# Substitutions in a minibinder against a Bacteroidota TPM domain

A glutamate projects from one helix of the target, a TPM domain-containing protein from Bacteroidota, into a mix of charged, aromatic and aliphatic side chains on a 69-residue minibinder. Nearby, the binder's first and fourth strands pair with target strands. All structures and outcomes described here are computed from models of the interface, and none is measured.

Target sequence: MRCQKAILFLLIILSYISSSCTTQETESQNQSIELASSDSKARKFPKPIGYINDFENVFTDEQEQELTKLLTGYNQETTNAIAVITVSSIEPYSDFDQYALEISEEWGVGEKGKDNGLTILFSKKLQRIRISTGLGTERILTNEVCQRIIDHTIVPKLKEGKFFEGISSGLVELIEQWKQTDNHVTI

Starting binder: MKSFAEKLAEEYKKDPDFRSARIYRDDDGNEYLLLYFTNGSGSFARFRKEENGDIAKEIYAWAGISIEF

This is the structural model for those sequences.
């Protein structure tokens, strides 16, 4: 992963640079670095409930229980962790991808050392869905695979207002794809 | 004086795939560097100062794809 190598390389450089105690930098505005060091918990994420976190109330209790059983069973069988999160707002964030990445990291979906987490962030109100994958998961469920499942299985049902059917079918396909790679079959 | 995370973020601005960075501290004194790249991925590092003065580093990365519908 290029980001991991670049981080390690720059850490070595910064150790060398930090012995130079007077560095003033004037920054251009086009790429931003946001300082929130005075904010003890700038991220205002809801607390996780479980594998299904239906804060937008798009599932019935029975539907939520069915999805929970599916994801709990898969986790017990494999250690792989899938969390579904529904929200009506991402405030104070304005970037859906940033919110999804940060809530995934904050909740710590997956097992340390395996990076085998997957989150689905869905908003009926914002009409957005994102699948985020830990690096262990991404080797199997690549962005191309996830996009295909979203485009062909999930989104058509979401457009019909069939949220449970779309998410449930998508989860089944994600799990099936995850399992098939262990048998050296890539579809 | 810039912190370790701030200095590292400035070096990452030189990466052609860099989009933005966010730095924050929690109540326990951990400092976090969150890096966002143009392909939608993110890299997250937590820096914790240990009793012996060393900096412990935990690094995580996420990929993903989002769709409007």
């Amino acid at each position: 992963m290029r980001c991991q190598k670049a981080i390690l390389f720059l850490l070595i450089i910064l150790s060398y640079i930090s012995s130079s105690c007077t560095t003033q930098e004037t920054e251009s505005q086009n790429q931003s670095i946001e300082l929130a060091s005075s904010d003890s918990k700038a991220r205002k994420f809801p607390k996780p409930i479980g594998y299904i976190n239906d804060f937008e109330n798009v599932f019935t209790d029975e539907q939520e229980q069915e999805l929970t059983k599916l994801l709990t069973g898969y986790n017990q069988e494999t250690t792989n962790a899938i969390a579904v999160i529904t929200v009506s707002s991402i405030e104070p964030y304005s970037d859906f991808d940033q919110y999804a990445l940060e809530i995934s990291e904050e909740w710590g979906v997956g097992e340390k050392g395996k990076d085998n987490g997957l989150t689905i962030l869905f908003s009926k109100k914002l009409q957005r869905i994102r699948i985020s994958t830990g690096l262990g998961t991404e080797r199997i469920l690549t962005n191309e695979v996830c996009q295909r499942i979203i485009d062909h299985t999930i989104v058509p049902k979401l457009k019909e207002g069939k949220f449970f059917e779309g998410i449930s079918s998508g989860l089944v396909e994600l799990i099936e794809q995850w399992k098939q790679t262990d048998n050296h079959v890539t579809i | 004086m810039k912190s370790f995370a701030e200095k590292l973020a400035e070096e990452y601005k030189k990466d052609p795939d860099f989009r933005s960075a966010r730095i924050y501290r929690d109540d326990d004194g951990n400092e976090y560097l969150l890096l966002y790249f143009t392909n939608g991925s993110g890299s997250f590092a937590r820096f914790r100062k240990e009793e012996n003065g060393d900096i412990a580093k935990e690094i995580y990365a996420w990929a993903g794809i989002s769709i409007e519908f």

Each round is compared with the parent sequence, the best design up to that point.

## 1. Y12F

Y12F, in the binder's helix, leaves the ranking essentially unchanged. Tyr12 rests against the target's Leu10, whereas Phe12, lacking the hydroxyl, meets target Phe9 and Ile12 as the binder repositions. One hydrophobic contact seems to replace another of similar value, and the parent sequence stays.

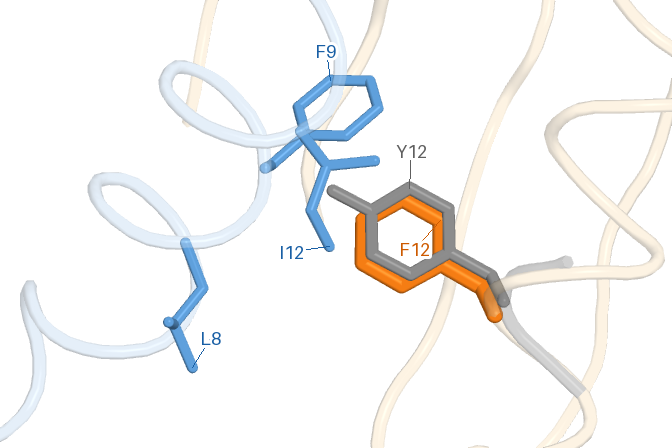
Y12F beside target Leu8, Phe9 and Ile12, with the old binder laid onto the new pose (old side chain gray, new one orange, target residues blue). Only one of the repeated predictions is pictured each time, with dashes for its possible hydrogen bonds; some don't hold up in repeat predictions, and the text doesn't count them.

## 2. E10D, D17Y, R22Q and A63S

Together, E10D, D17Y, R22Q and A63S come out level with the parent sequence, which is retained. On the fourth strand, Ser63 adds a hydrogen bond to target Asn143. However, the shorter Asp10 loses target Ile33, neutral Gln22 gives up a salt bridge to target Glu102, and binder Ala21 loses its backbone pairing. Position 17 makes no lasting contact either way. Gains and losses may cancel.

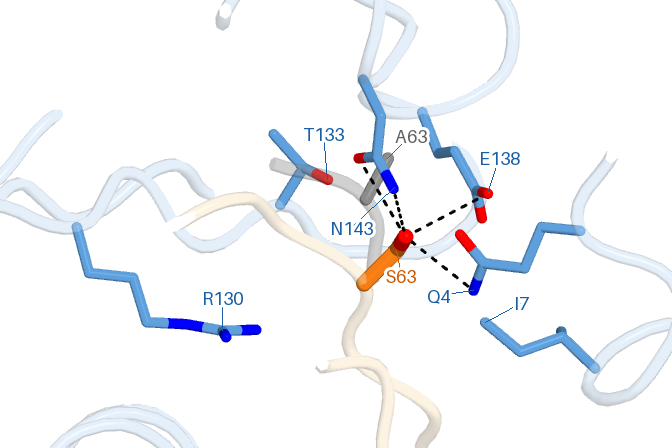
A63S with target Arg130, Thr133, Glu138 and Asn143.

## 3. A63W, I65P and I67P

A63W, I65P and I67P, all in the fourth strand, have a neutral predicted effect and are not adopted. Proline has no backbone amide hydrogen to donate, and the pairing with target Ile129 and Ile131 disappears. The binder docks differently, with Trp63 against target Val155, Leu158 and Lys159, where binder Phe69 sits in the parent sequence. The tie therefore compares different binding modes and does not show that the original pairing tolerates proline.

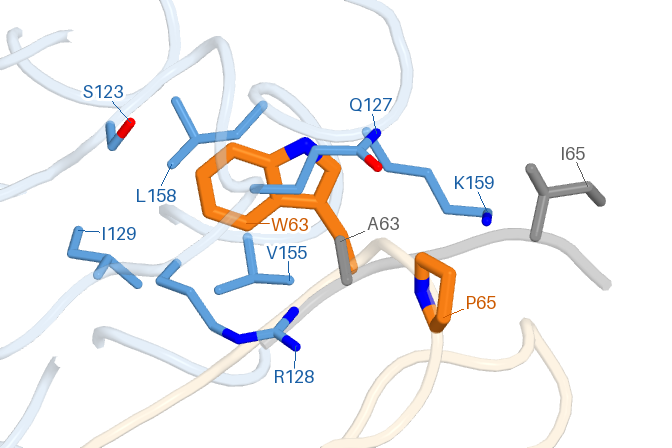
A63W and I65P near target Gln127, Arg128, Val155 and Leu158, with the old binder laid onto the new pose.

## 4. S20F, Y24E, S43R and I67V

With S20F, Y24E, S43R and I67V, the modelled interface improves. On the first strand, Phe20 reaches target Gln98, while Glu24 gives up the tyrosine's hydrogen bond to target Arg43. The binder's own Arg43 has no lasting target contact. Val67 preserves the pairing with target Ile129 and the contact with Ile150, which binder Ile65 now also touches. Added packing may explain the gain, though no substitution is isolated. This becomes the parent sequence.

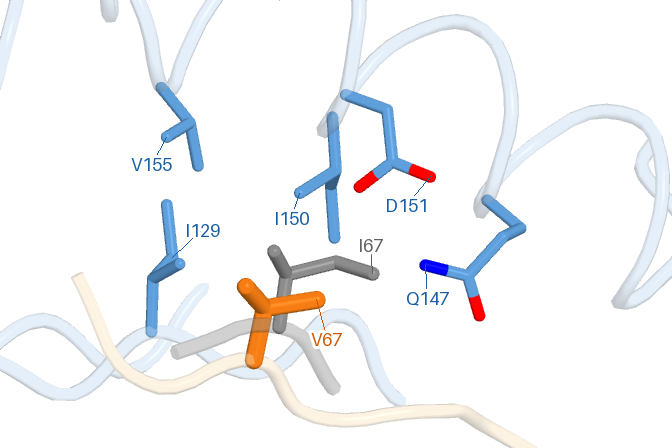
I67V with target Ile129, Ile150 and Val155.

## 5. R22F

R22F ranks lower and is discarded. Arg22, on the binder's first strand, lies against target Ala36 and forms a salt bridge with Glu102. Phenylalanine only grazes target Gln98 and Glu102 and cannot pair with a carboxylate. Losing the charge pair probably contributes, although the glutamine of round 2 loses it without a net penalty amid other changes.

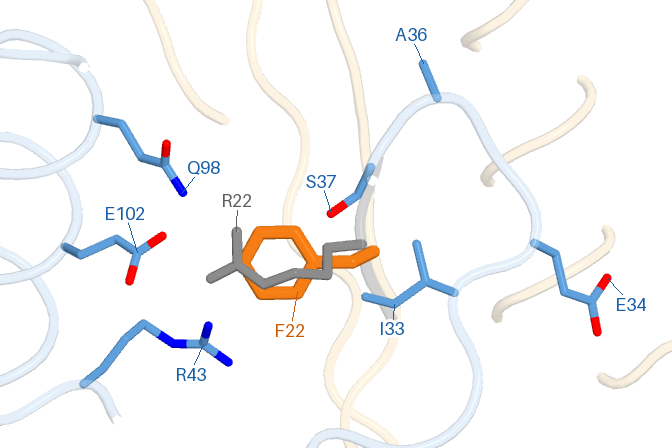
R22F with target Ala36, Gln98 and Glu102.

## 6. Y60F

The predicted effect of Y60F is negative, so the tyrosine stays. Both rings lie against target Glu105 from the fourth strand, and binder Trp62 loses touch with target Gly117. A hydroxyl may suit these polar surroundings, but the contacts give no clear explanation.

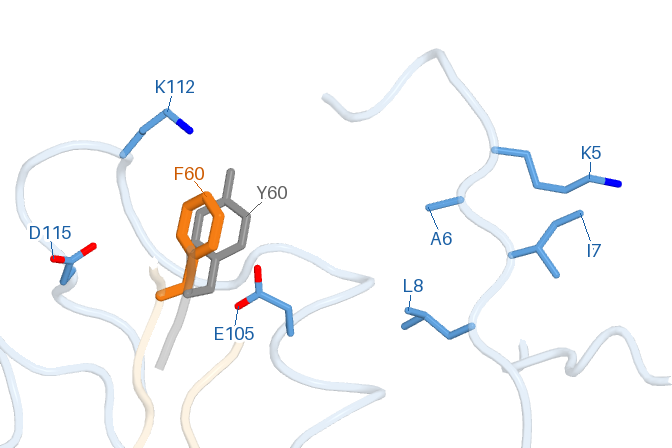
Y60F with target Glu105, Lys112 and Asp115.

## 7. Y36Q

Y36Q comes out behind in the prediction and is dropped. From the second strand, Tyr36 covers Gln98, Leu101 and Glu102 on the target helix and hydrogen-bonds to the glutamate. Gln36 keeps the first two partners but loses Glu102. The rigid ring probably both covers the helix and positions its hydroxyl, a combination that a flexible amide does not reproduce.

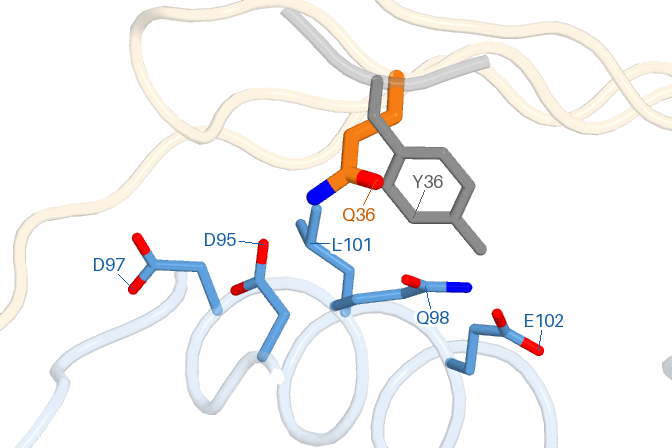
Y36Q with target Gln98, Leu101 and Glu102.

## 8. R22E

R22E ranks far lower, and the parent sequence stands. No reliable docking is predicted, so new contacts cannot be described. Reversing the charge removes the salt bridge and would place a carboxylate near target Glu102. Repulsion plausibly explains why this costs more than the uncharged phenylalanine does.

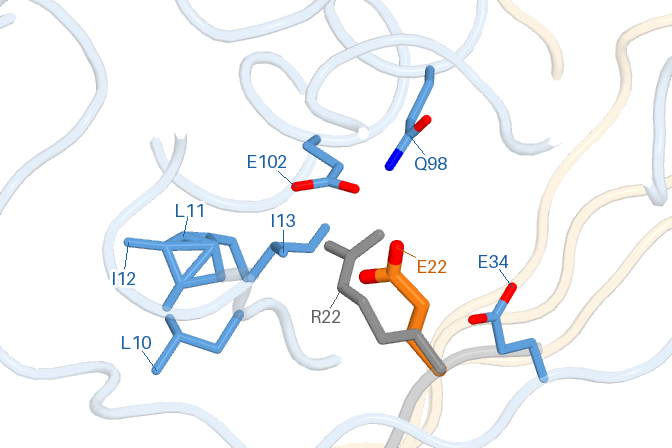
R22E near target Glu34, Gln98 and Glu102, with the variant laid onto the earlier design's pose.

## 9. P16M, Y32W, G64A and E68K

Under P16M, Y32W, G64A and E68K, the modelled interface deteriorates sharply, and the set is rejected. The binder's placement becomes uncertain. In the parent sequence, Pro16 and Tyr32 have no lasting target contact, the Gly64 backbone hydrogen-bonds to target Asn143, and Glu68 lies against target Arg128. A methyl group at 64 could crowd the paired strand, or the other substitutions could disturb the fold or charge balance. The causes cannot be separated.

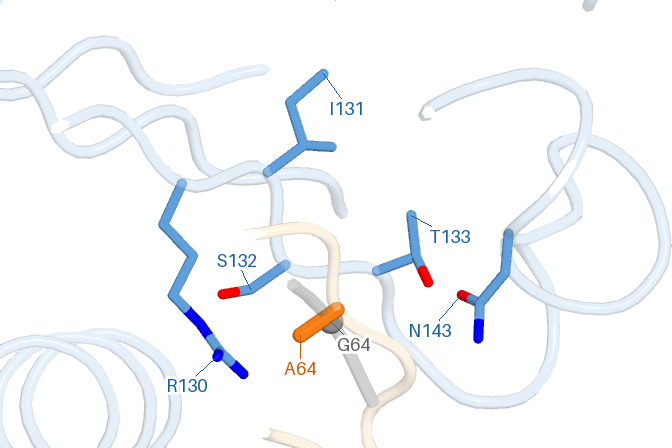
G64A with target Ile131, Thr133 and Asn143.

## 10. K13A, A21Q, I59V and A61D

The combination K13A, A21Q, I59V and A61D ranks lower and is not kept. Positions 13 and 21 lose their light contacts around target Ile33, and binder Ile23 separates from target Leu35. Position 59 makes no lasting contact, while Asp61 brings a charge to the edge of hydrophobic target Leu135. Looser packing along the first strand is one possible cause.

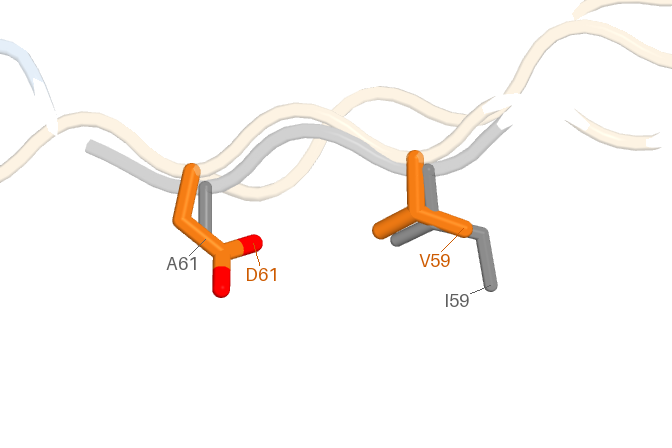
A61D and I59V, with the old binder laid onto the new pose and no target residue close enough to be drawn.

## 11. A9W, I59V and S66M

For A9W, I59V and S66M, the predicted effect is negative, leaving the parent sequence in place. Trp9 extends from the binder's helix onto target Gln31 and Ile33, and Val59 again makes no lasting contact. Met66 reaches target Phe96 but forfeits the serine's hydrogen bonds to target Asp97 and Arg128. Extra nonpolar surface may be a poor exchange for a hydroxyl between charged residues, although S66M is not tested alone.

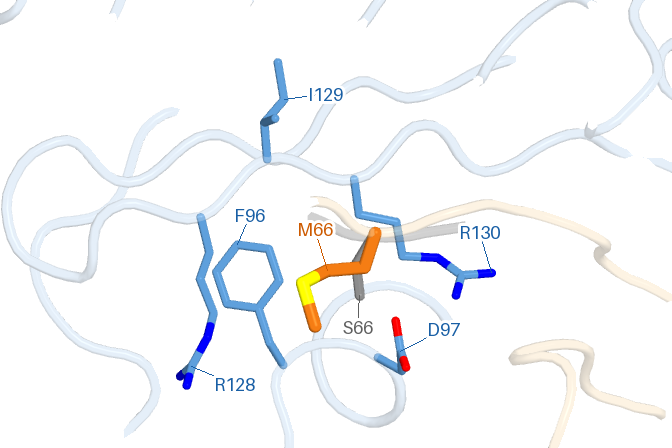
S66M with target Phe96, Asp97, Arg128 and Arg130.

## 12. E24V, E58R and V67I

E24V, E58R and V67I come out behind and are set aside. Val24, like the glutamate, only brushes the target around Ala36. Ile67 adds a contact with target Val155, while binder Ile65 loses target Asn143. Arg58, on the fourth strand, brings a positive charge close to target Lys112, a repulsion that may contribute to the decline.

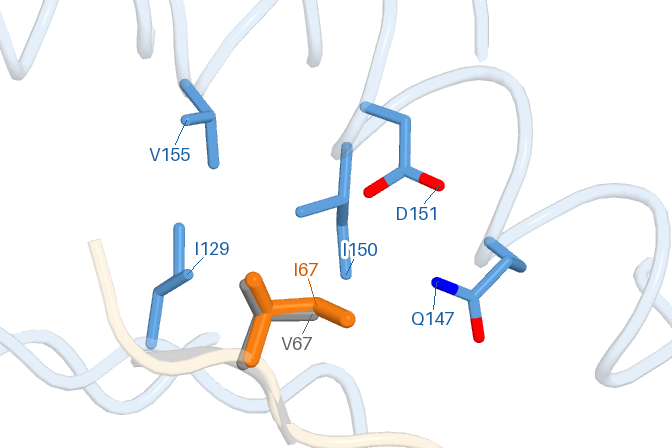
V67I with target Ile129, Ile150 and Val155.

## 13. R22I, L34W and F69D

The design carrying R22I, L34W and F69D ranks far lower and is abandoned. It has no dependable predicted placement. Ile22 cannot form the salt bridge to target Glu102, and Trp34 adds bulk where leucine lies against that same glutamate. Asp69 replaces the ring nestled among target Phe122, Val155 and Leu158 with a small charged group. Any of these could be damaging.

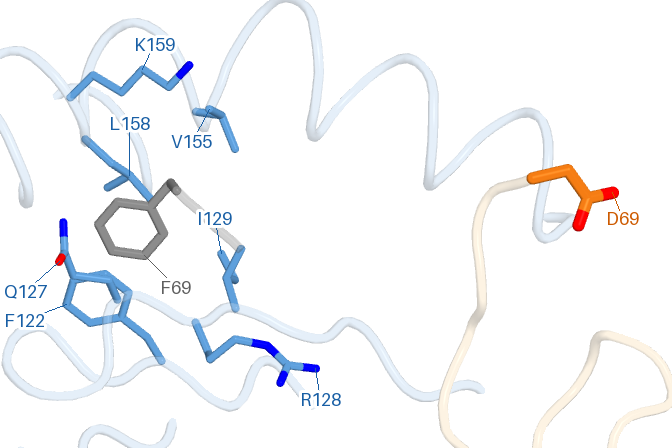
F69D near target Phe122, Val155 and Leu158, with the variant laid onto the earlier design's pose.

## 14. A45I, R46F and E68R

A45I, R46F and E68R come out ahead in the prediction and are carried forward. Positions 45 and 46, on the third strand, have no lasting target contact before or after. Arg68 still lies against target Arg128, now with like charges close together, and binder Ile65 loses some packing. The contacts do not explain the gain, which might arise within the binder's fold.

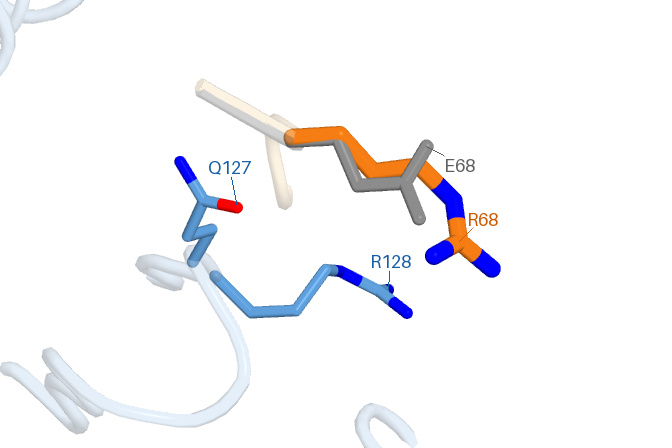
E68R with target Gln127 and Arg128.

## 15. F69W

F69W ranks about the same, so phenylalanine remains at the binder's C-terminus. Tryptophan keeps the contacts with target Phe122, Val155 and Leu158 and also reaches Lys124 and Ile129. This pocket apparently accepts a larger aromatic ring without rewarding it.

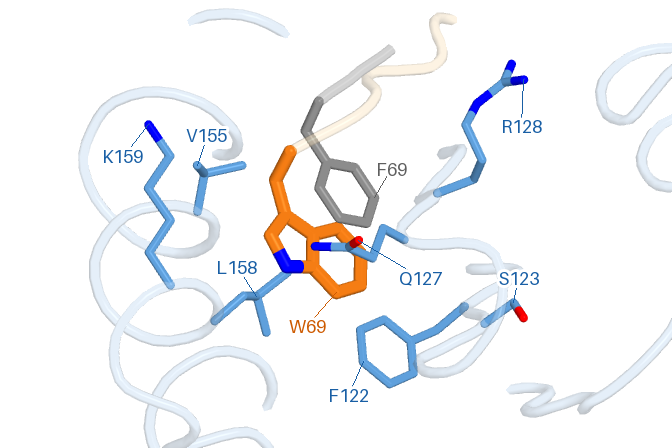
F69W with target Phe122, Val155, Leu158 and Lys159.

## 16. Y32I

The predicted effect of Y32I is positive, and it is adopted. Neither residue at this second-strand position holds a target contact, and binder Trp62 loses target Gly117, as in round 6. Isoleucine favors strand conformations and may steady the binder's sheet, but the contacts do not account for the result.

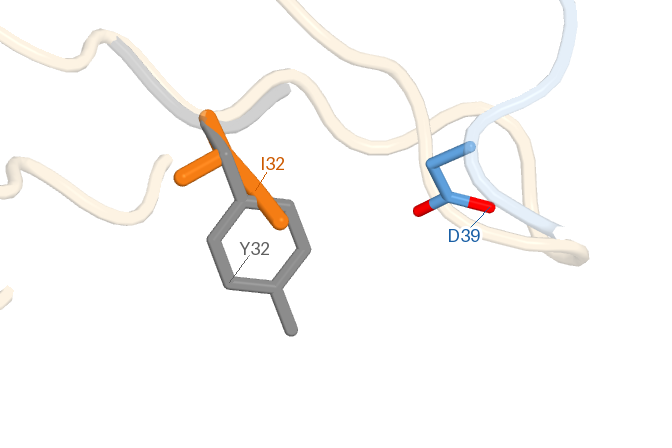
Y32I near target Asp39, with the old binder laid onto the new pose.

## What the target favors

The best design combines the substitutions of rounds 4, 14 and 16. It ranks far higher than the start, with a confidently predicted interface.

Final binder: MKSFAEKLAEEYKKDPDFRFARIERDDDGNEILLLYFTNGSGRFIFFRKEENGDIAKEIYAWAGISVRF

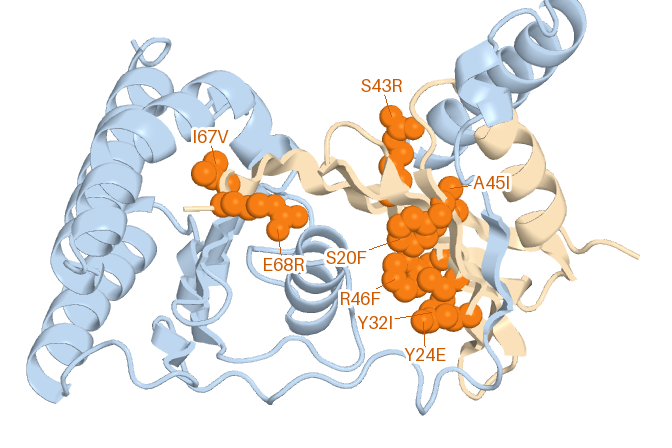
The final complex, with the target pale blue, the binder pale orange and side chains that differ from the start as orange spheres.

The predictions favor a binder that pairs with the target along two strands. Binder Ala21 and Ile23 bond to the backbone from target Ser32 to Ala36, while Ala63, Ile65 and Val67 follow target Thr133, Ile131 and Ile129, with the latter two side chains covering Ile150.

At target Glu102, single substitutions support a positive arginine at binder position 22 and a hydrogen-bonding tyrosine at 36. Beside target Glu105, tyrosine is preferred to phenylalanine at 60, and binder Trp62, never varied, packs broadly against the helix and the adjoining strand. Position 69 suits an aromatic ring, either phenylalanine or tryptophan. Away from the interface, isoleucine is favored over tyrosine at 32.

The clearest thing to avoid is a negative charge at binder position 22. Evidence from combined substitutions is less certain, but it argues for keeping glycine at 64 and a small hydroxyl at 66, and against aspartate at 69, a positive charge facing target Lys112, or prolines in the fourth strand if this binding mode is to be kept.